# Side-chain replacements in a nanobody against an Alteromonadales 2OG-Fe(II) oxygenase

The starting design was a 123-residue nanobody (VHH) modelled against a 2OG-Fe(II) oxygenase from Alteromonadales.

Starting nanobody: QVQLVETGGGLVQAGGSLRLSCAASGSTSNIVLSGWFRQAPGKEREFVATIWTEDDSTYYADSVKGRFTISRDNGKNMVYLQMHSLKPEDTAIYYCAAIVLVDYRGGSFTMYWGQGTQVTVSS

Target: MFTLDNVLDAQQCQQLCTLIRQHLRPSDISTAAPGSGQSFRTSSTCDLTKVDSAVAQQIDNTIAALFGPRFGAGEPIQAQHYAVGQQFKSHTDYFEPGTQEYQRFARVLGQRTWTCMIYLNTVEAGGATEFERLHQSFVPQRGRAVMWNNLQPDGQVNPATLHRAHRVTKGQKYVITKWFRTS

Predicted structure:
Amino acid sequence: MFTLDNVLDAQQCQQLCTLIRQHLRPSDISTAAPGSGQSFRTSSTCDLTKVDSAVAQQIDNTIAALFGPRFGAGEPIQAQHYAVGQQFKSHTDYFEPGTQEYQRFARVLGQRTWTCMIYLNTVEAGGATEFERLHQSFVPQRGRAVMWNNLQPDGQVNPATLHRAHRVTKGQKYVITKWFRTS
Amino acid sequence: QVQLVETGGGLVQAGGSLRLSCAASGSTSNIVLSGWFRQAPGKEREFVATIWTEDDSTYYADSVKGRFTISRDNGKNMVYLQMHSLKPEDTAIYYCAAIVLVDYRGGSFTMYWGQGTQVTVSS
């Protein structure tokens, strides 16, 4: 688990928040488990690459550059918005091997390696990201990245990366996420 | 804390060359990555080049590959950007950046930015 503060400045974060507000849709759920309805993830999603935005593309390029050429371009950044009361229950970002989820999302493009999540604002109350099995929590702070590898050193999926987004209790929360894949 | 100061900017004709320098001061022993970014008028800040402190591995934006070279001098806490074959499109404020390890046990890093130096390429 790693954090990097000040990855994005206030202007970049503000520009992204404005763009996200303009293009939100209900979030999709990518899980093989039954019972993963809308209550599991109550945030809204913005597919920033479907919005023709130079600012989103330059920030995507910045994240890729910080990870270096070893991990390639990764997935395009995706944005999330959480209003008061919204959350994302415990999940992992990797695709579980031996499932339809893995066949659908990972067979051709590869399994997820690194996740880079960047908070675009400091949330007034709530909205922490908790890694339950690591006993670590991260408070949203504007321009802070939280980074983790979804794979163990041997290339197996890492269940210790199980995490949740706690409910926002006051204000709102904007994040972007970039995933890298195995080649 | 780390402070970064860029120098070497200026006015140059297309096809010309410039060398930018970034001097780091303060707690510089924990710098793990250094880089250059640029921001043209009315545009967003974009990545130019990075260099890792541990092994000097480098990475470049496609728009500058083969024309720009990033390098460093460990003994002087200096990072350089050698720019050749400059184009009007390279006109921007160039910012030095560094990623600094803050807490080894917690895996915490902070990114520091310089104030920037202007590069203007005339046709």

All structures and binding effects here were computed rather than measured, and may be mistaken. Numbering is sequential along each chain, not an antibody scheme, and residues belong to the nanobody unless marked as the target's.

CDR3 lay along the target's N-terminal strand, with G107, F109 and M111 forming backbone hydrogen bonds to target T3 and D5. F109 rested against target F2 and L4, I99 met target L4, and S108 and W113 hydrogen-bonded to target T3 and N6, respectively. Framework residues F37, E44 and F47, with Y59 of CDR2, covered a helical surface, while R45 formed a salt bridge with target D9.

Each candidate was made from, and compared with, the best design so far, called the parent.

## G107Q and T110Y

With G107Q and T110Y in CDR3, predicted binding was stronger. Q107 kept the backbone bond to target T3. Where T110 had only grazed the strand, Y110 lay against target D5 and N6, and M111 gained contact with target V7. The ring's broader surface may have helped, though neither replacement was tested alone. This candidate became the parent.

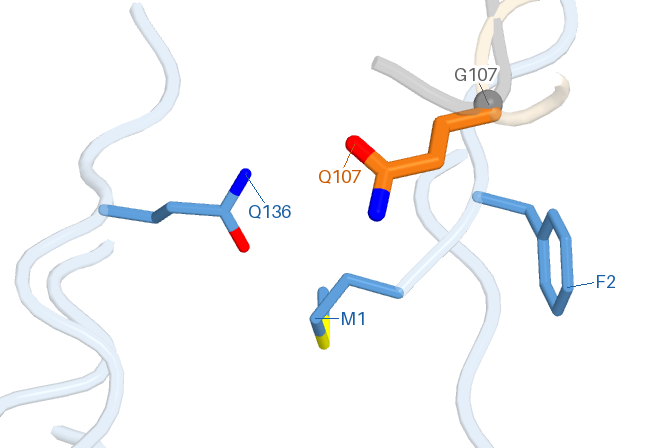
G107Q near target M1, F2 and Q136, with the old side chain gray, the new one orange and target residues blue. The close-ups each come from a single predicted structure, whose polar contacts are dashed; the text goes by what most predictions agree on, which may be fewer bonds.

## Y59K and M111I

The candidate carrying Y59K and M111I underperformed badly in silico and was dropped. Y59 had leaned on target A65 and P69, while M111 had bonded through its backbone to target D5 and N6 and touched target V7. No reliable complex emerged, so losing a ring and introducing a branched side chain remained only possible causes.

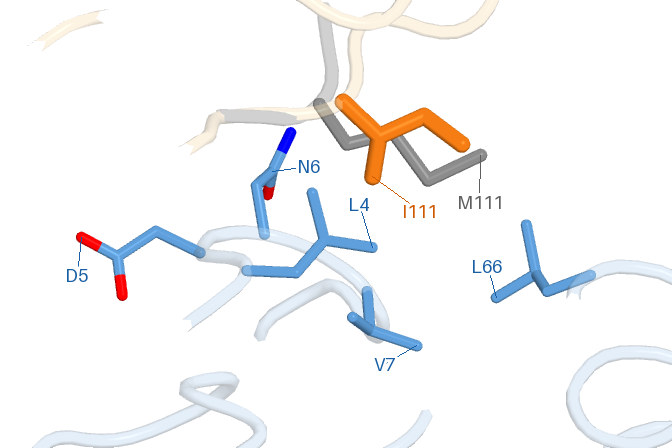
M111I beside target L4 through V7 and L66.

## T50W and M111R

T50W in CDR2, combined with M111R, was far inferior by the score. T50 had made only glancing contact with target A65, and the candidate could not be placed with confidence. Tryptophan may have been too bulky, or arginine's charge unsuitable beside nonpolar target V7. The parent stood.

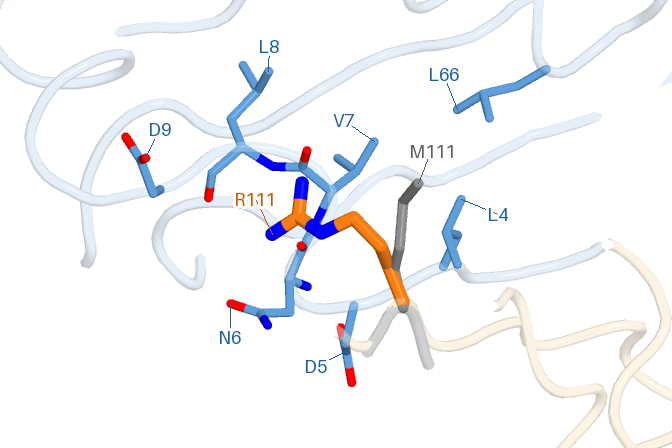
M111R laid onto the parent's pose, near target L4 through D9 and L66.

## Q107M and F109I

The predicted effect of Q107M with F109I was strongly negative, and neither was kept. Both positions had paired with the target strand's backbone, but the new arrangement was uncertain. Isoleucine plausibly could not cover target F2 and L4 as the flat phenyl ring had, although Q107M may also have contributed.

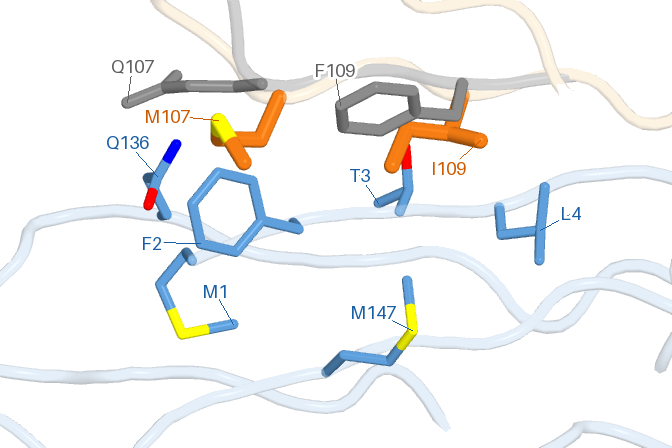
F109I and Q107M laid onto the parent's pose, near target M1 through L4, Q136 and M147.

## I99T and S108T

After I99T and S108T in CDR3, the candidate was expected to be a much weaker binder. The smaller, polar T99 scarcely reached target L4, and T108 lost the hydrogen bond that serine had made to target T3. Either loss could have loosened the hold on the strand. The parent was retained.

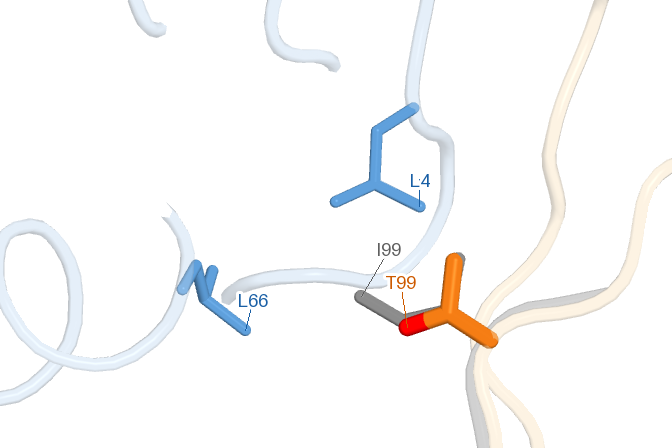
I99T beside target L4 and L66.

## I99R and Y110W

I99R and Y110W together made predicted binding far weaker and were discarded. I99 had met target L4, and Y110 target D5 and N6, but no dependable model showed their replacements' contacts. A charge beside the target leucine was one plausible problem, and the larger ring another.

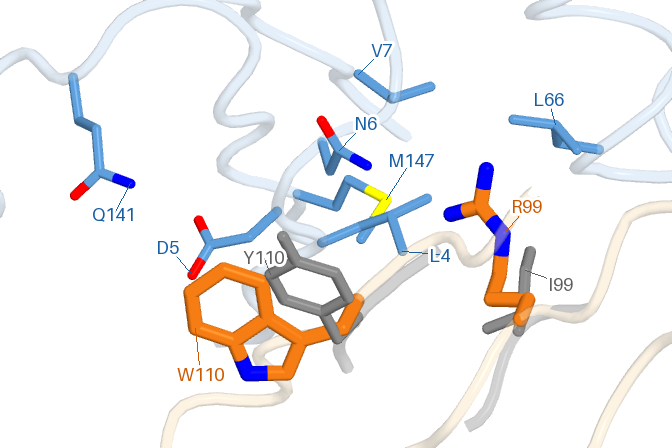
I99R and Y110W laid onto the parent's pose, with target residues including L4, D5, N6 and L66.

## G106R and F109I

Pairing G106R with F109I in CDR3 gave a candidate far inferior by the score, so the parent stayed. G106 had merely brushed target F2, which F109 had covered along with target L4. The binding arrangement was again unresolved. Two such results with F109I suggested that the ring mattered, without isolating it.

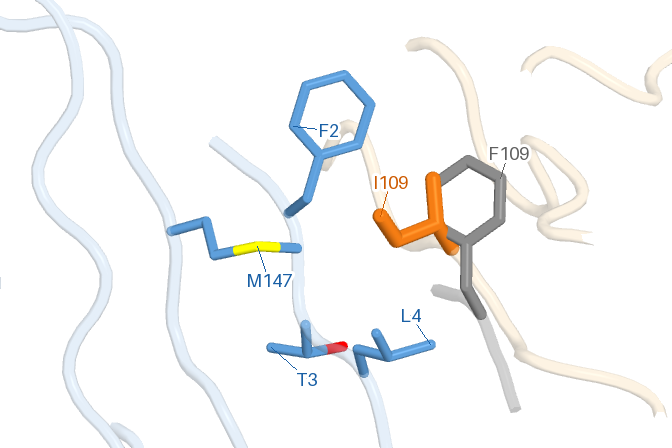
F109I among target F2, T3, L4 and M147.

## Q107E and Y110S

With Q107E and Y110S, the nanobody underperformed in silico. E107 preserved the backbone bond to target T3, and S110 traded the ring's contacts for a hydrogen bond to target N6. However, M111 and W113 lost their own bonds to that asparagine, so the new bond may not have repaid the losses. Neither replacement was kept.

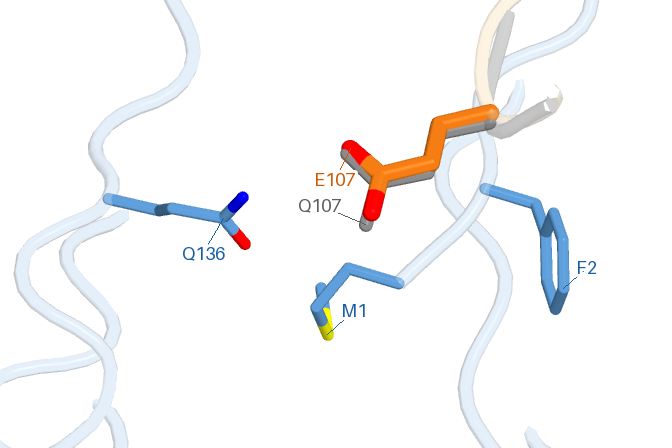
Q107E near target M1, F2 and Q136.

## Y59F and F109N

Y59F plus F109N had a large negative predicted effect and was set aside. F59 touched target G68 and P69 instead of A65 and P69. N109 retained the backbone pairing and contact with target L4, even adding a bond to the target T3 backbone, but lost target F2. M111 also lost target V7. Extra hydrogen bonding apparently could not make up for reduced nonpolar contact.

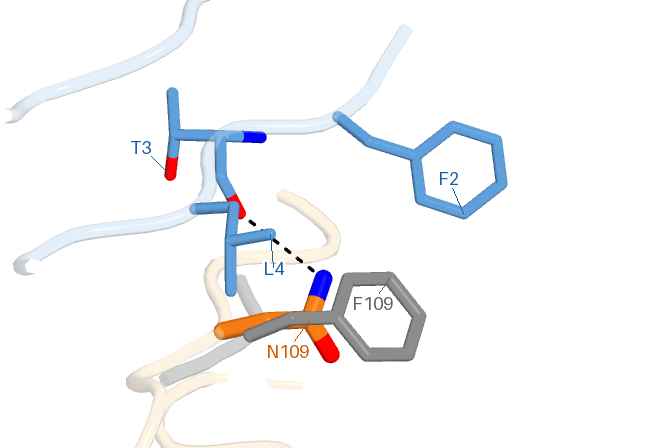
F109N beside target F2, T3 and L4.

## L33N and Y110R

L33N in CDR1, together with Y110R, left predicted binding about the same, and the parent remained. Position 33 lost its faint contact with target L66, while F37 gained that residue and M111 gained target L4. R110 lay against target D5 and N6 as tyrosine had, suggesting that a long side chain could serve here without a ring.

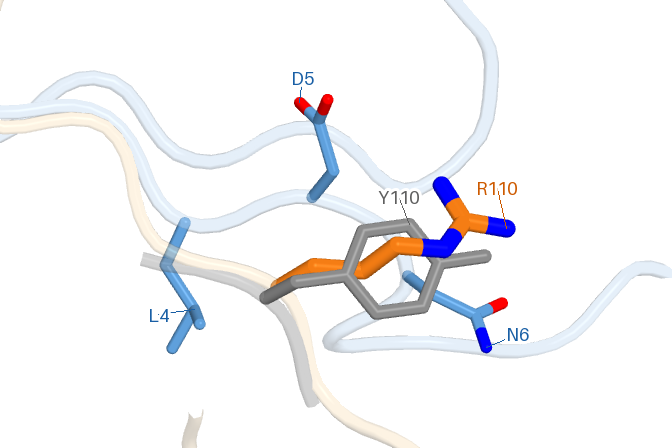
Y110R beside target L4, D5 and N6.

## E54D and Y104P

The candidate with E54D in CDR2 and Y104P in CDR3 outperformed the parent in silico. E54 had lacked a stable partner, whereas the shorter D54 formed a salt bridge with target R70, perhaps because its charge was better positioned. Position 104 made no lasting contact before or after, though proline may have shaped the loop. M111 gained target L66, and W113 lost its bond to target N6. Both replacements passed into the new parent.

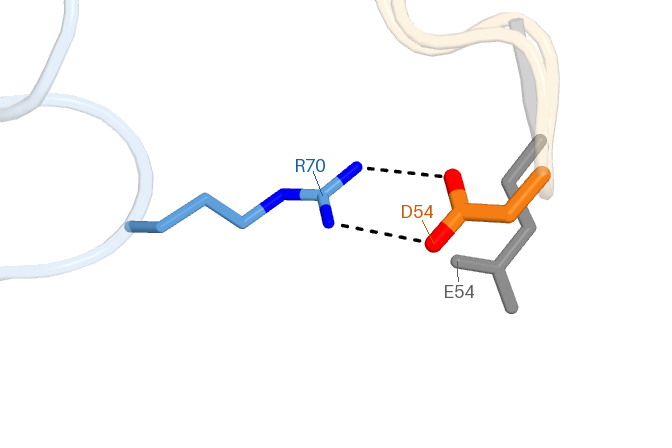
E54D beside target R70.

## T50E and Y110L

For T50E with Y110L, predicted binding was much weaker, and the parent was kept. No trustworthy complex was obtained. Glutamate may have buried a charge where T50 had skimmed target A65, or leucine may have fitted polar target D5 and N6 less well than tyrosine.

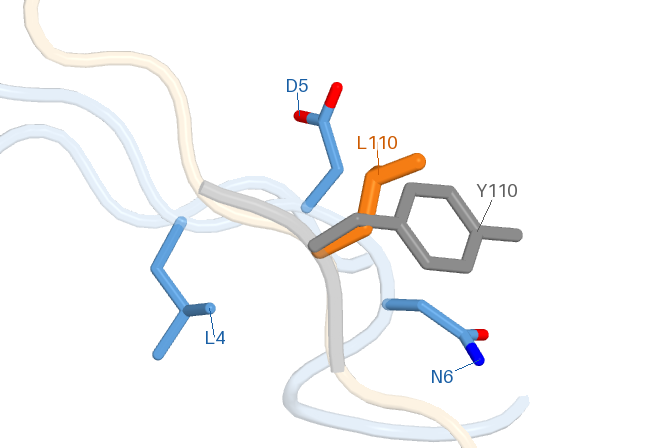
Y110L laid onto the parent's pose, beside target L4, D5 and N6.

## F109Y and Y110L

Combining F109Y and Y110L was far inferior by the score. Y109 kept phenylalanine's contacts and backbone bonds, while L110 retained target D5 but lost target N6. So small a contact change did not readily explain so large a decline. The candidate was dropped.

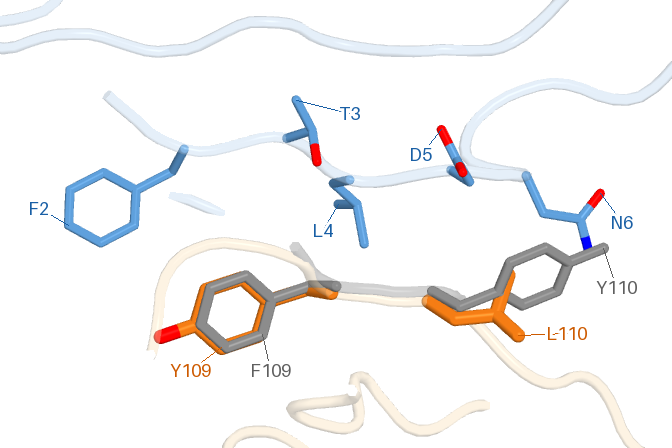
F109Y and Y110L along target F2 through N6.

## L33I and M111V

With L33I and M111V, the design was expected to be a far weaker binder and was not kept. The nanobody shifted, leaving neither position in stable contact. L33 had only grazed target L66, but M111 had engaged target D5, N6, V7 and L66. That made the short, branched valine the likelier cause.

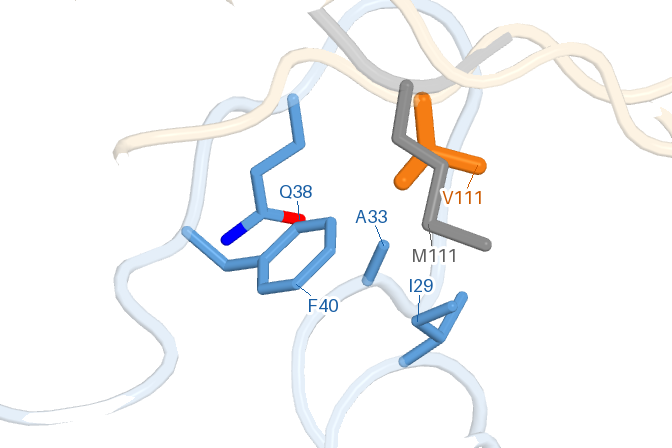
M111V with the parent laid onto the new pose, near target I29, A33, Q38 and F40.

## R105E and G106L

The predicted effect of R105E and G106L in CDR3 was roughly neutral. Neither position held the target before or after, which probably explained the tolerance for reversed charge and added bulk. Q107 gained contact with target F2, but the parent stayed.

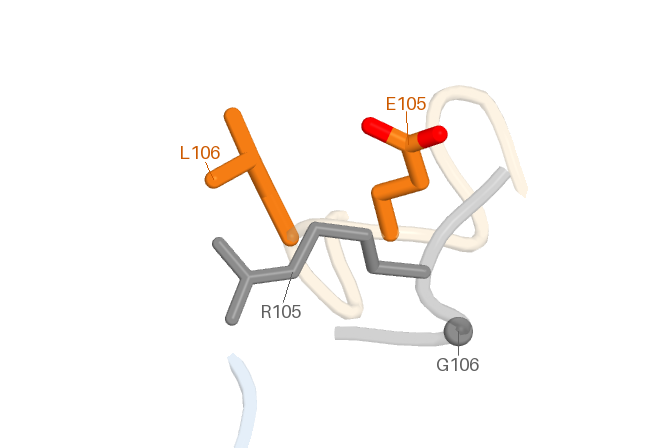
R105E and G106L, with no target residue close enough to be drawn.

## The resulting design and the target's preferences

The best design carried E54D, Y104P, G107Q and T110Y. It was far superior to the start by the score, and its interface was predicted with confidence.

Final nanobody: QVQLVETGGGLVQAGGSLRLSCAASGSTSNIVLSGWFRQAPGKEREFVATIWTDDDSTYYADSVKGRFTISRDNGKNMVYLQMHSLKPEDTAIYYCAAIVLVDPRGQSFYMYWGQGTQVTVSS

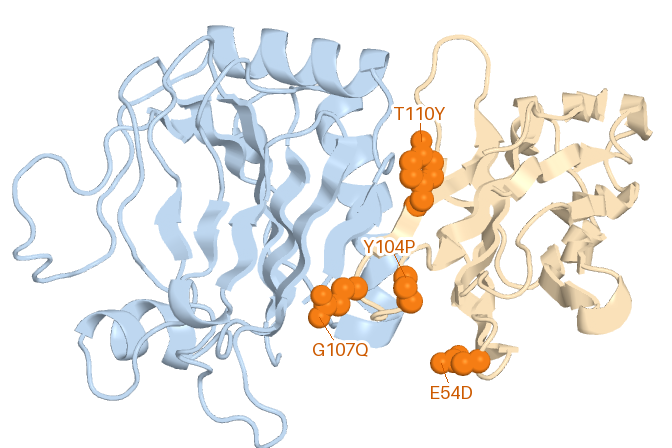
The final complex, with the target pale blue, the nanobody pale orange and side chains differing from the start as orange spheres.

The predictions favored a CDR3 paired with the target's N-terminal strand through the backbones of positions 107, 109 and 111. Nonpolar side chains supported it: I99 against target L4, F109 against target F2 and L4, and the long, unbranched M111 against target V7 and L66. Q107 added a hydrogen bond to target Q136. At 110, tyrosine or arginine could span target D5 and N6.

On the helical surface, the favored design placed aromatic F37, F47 and Y59 over target T62, A65 and P69, with E44 against target V55 and Q58. It surrounded target R70 with acidic D54 and D55, the W52 ring and a hydrogen bond from S57.

Because replacements came in pairs, individual cautions remained inferences. The predictions argued against polar or charged residues at 99, replacing F109 even with tyrosine, and branched or charged residues at 111. They also disfavored candidates with serine, leucine or tryptophan at 110, bulk or charge at 50, or a replacement for Y59. Positions 105 and 106, without steady target contact in the final design, appeared more accommodating.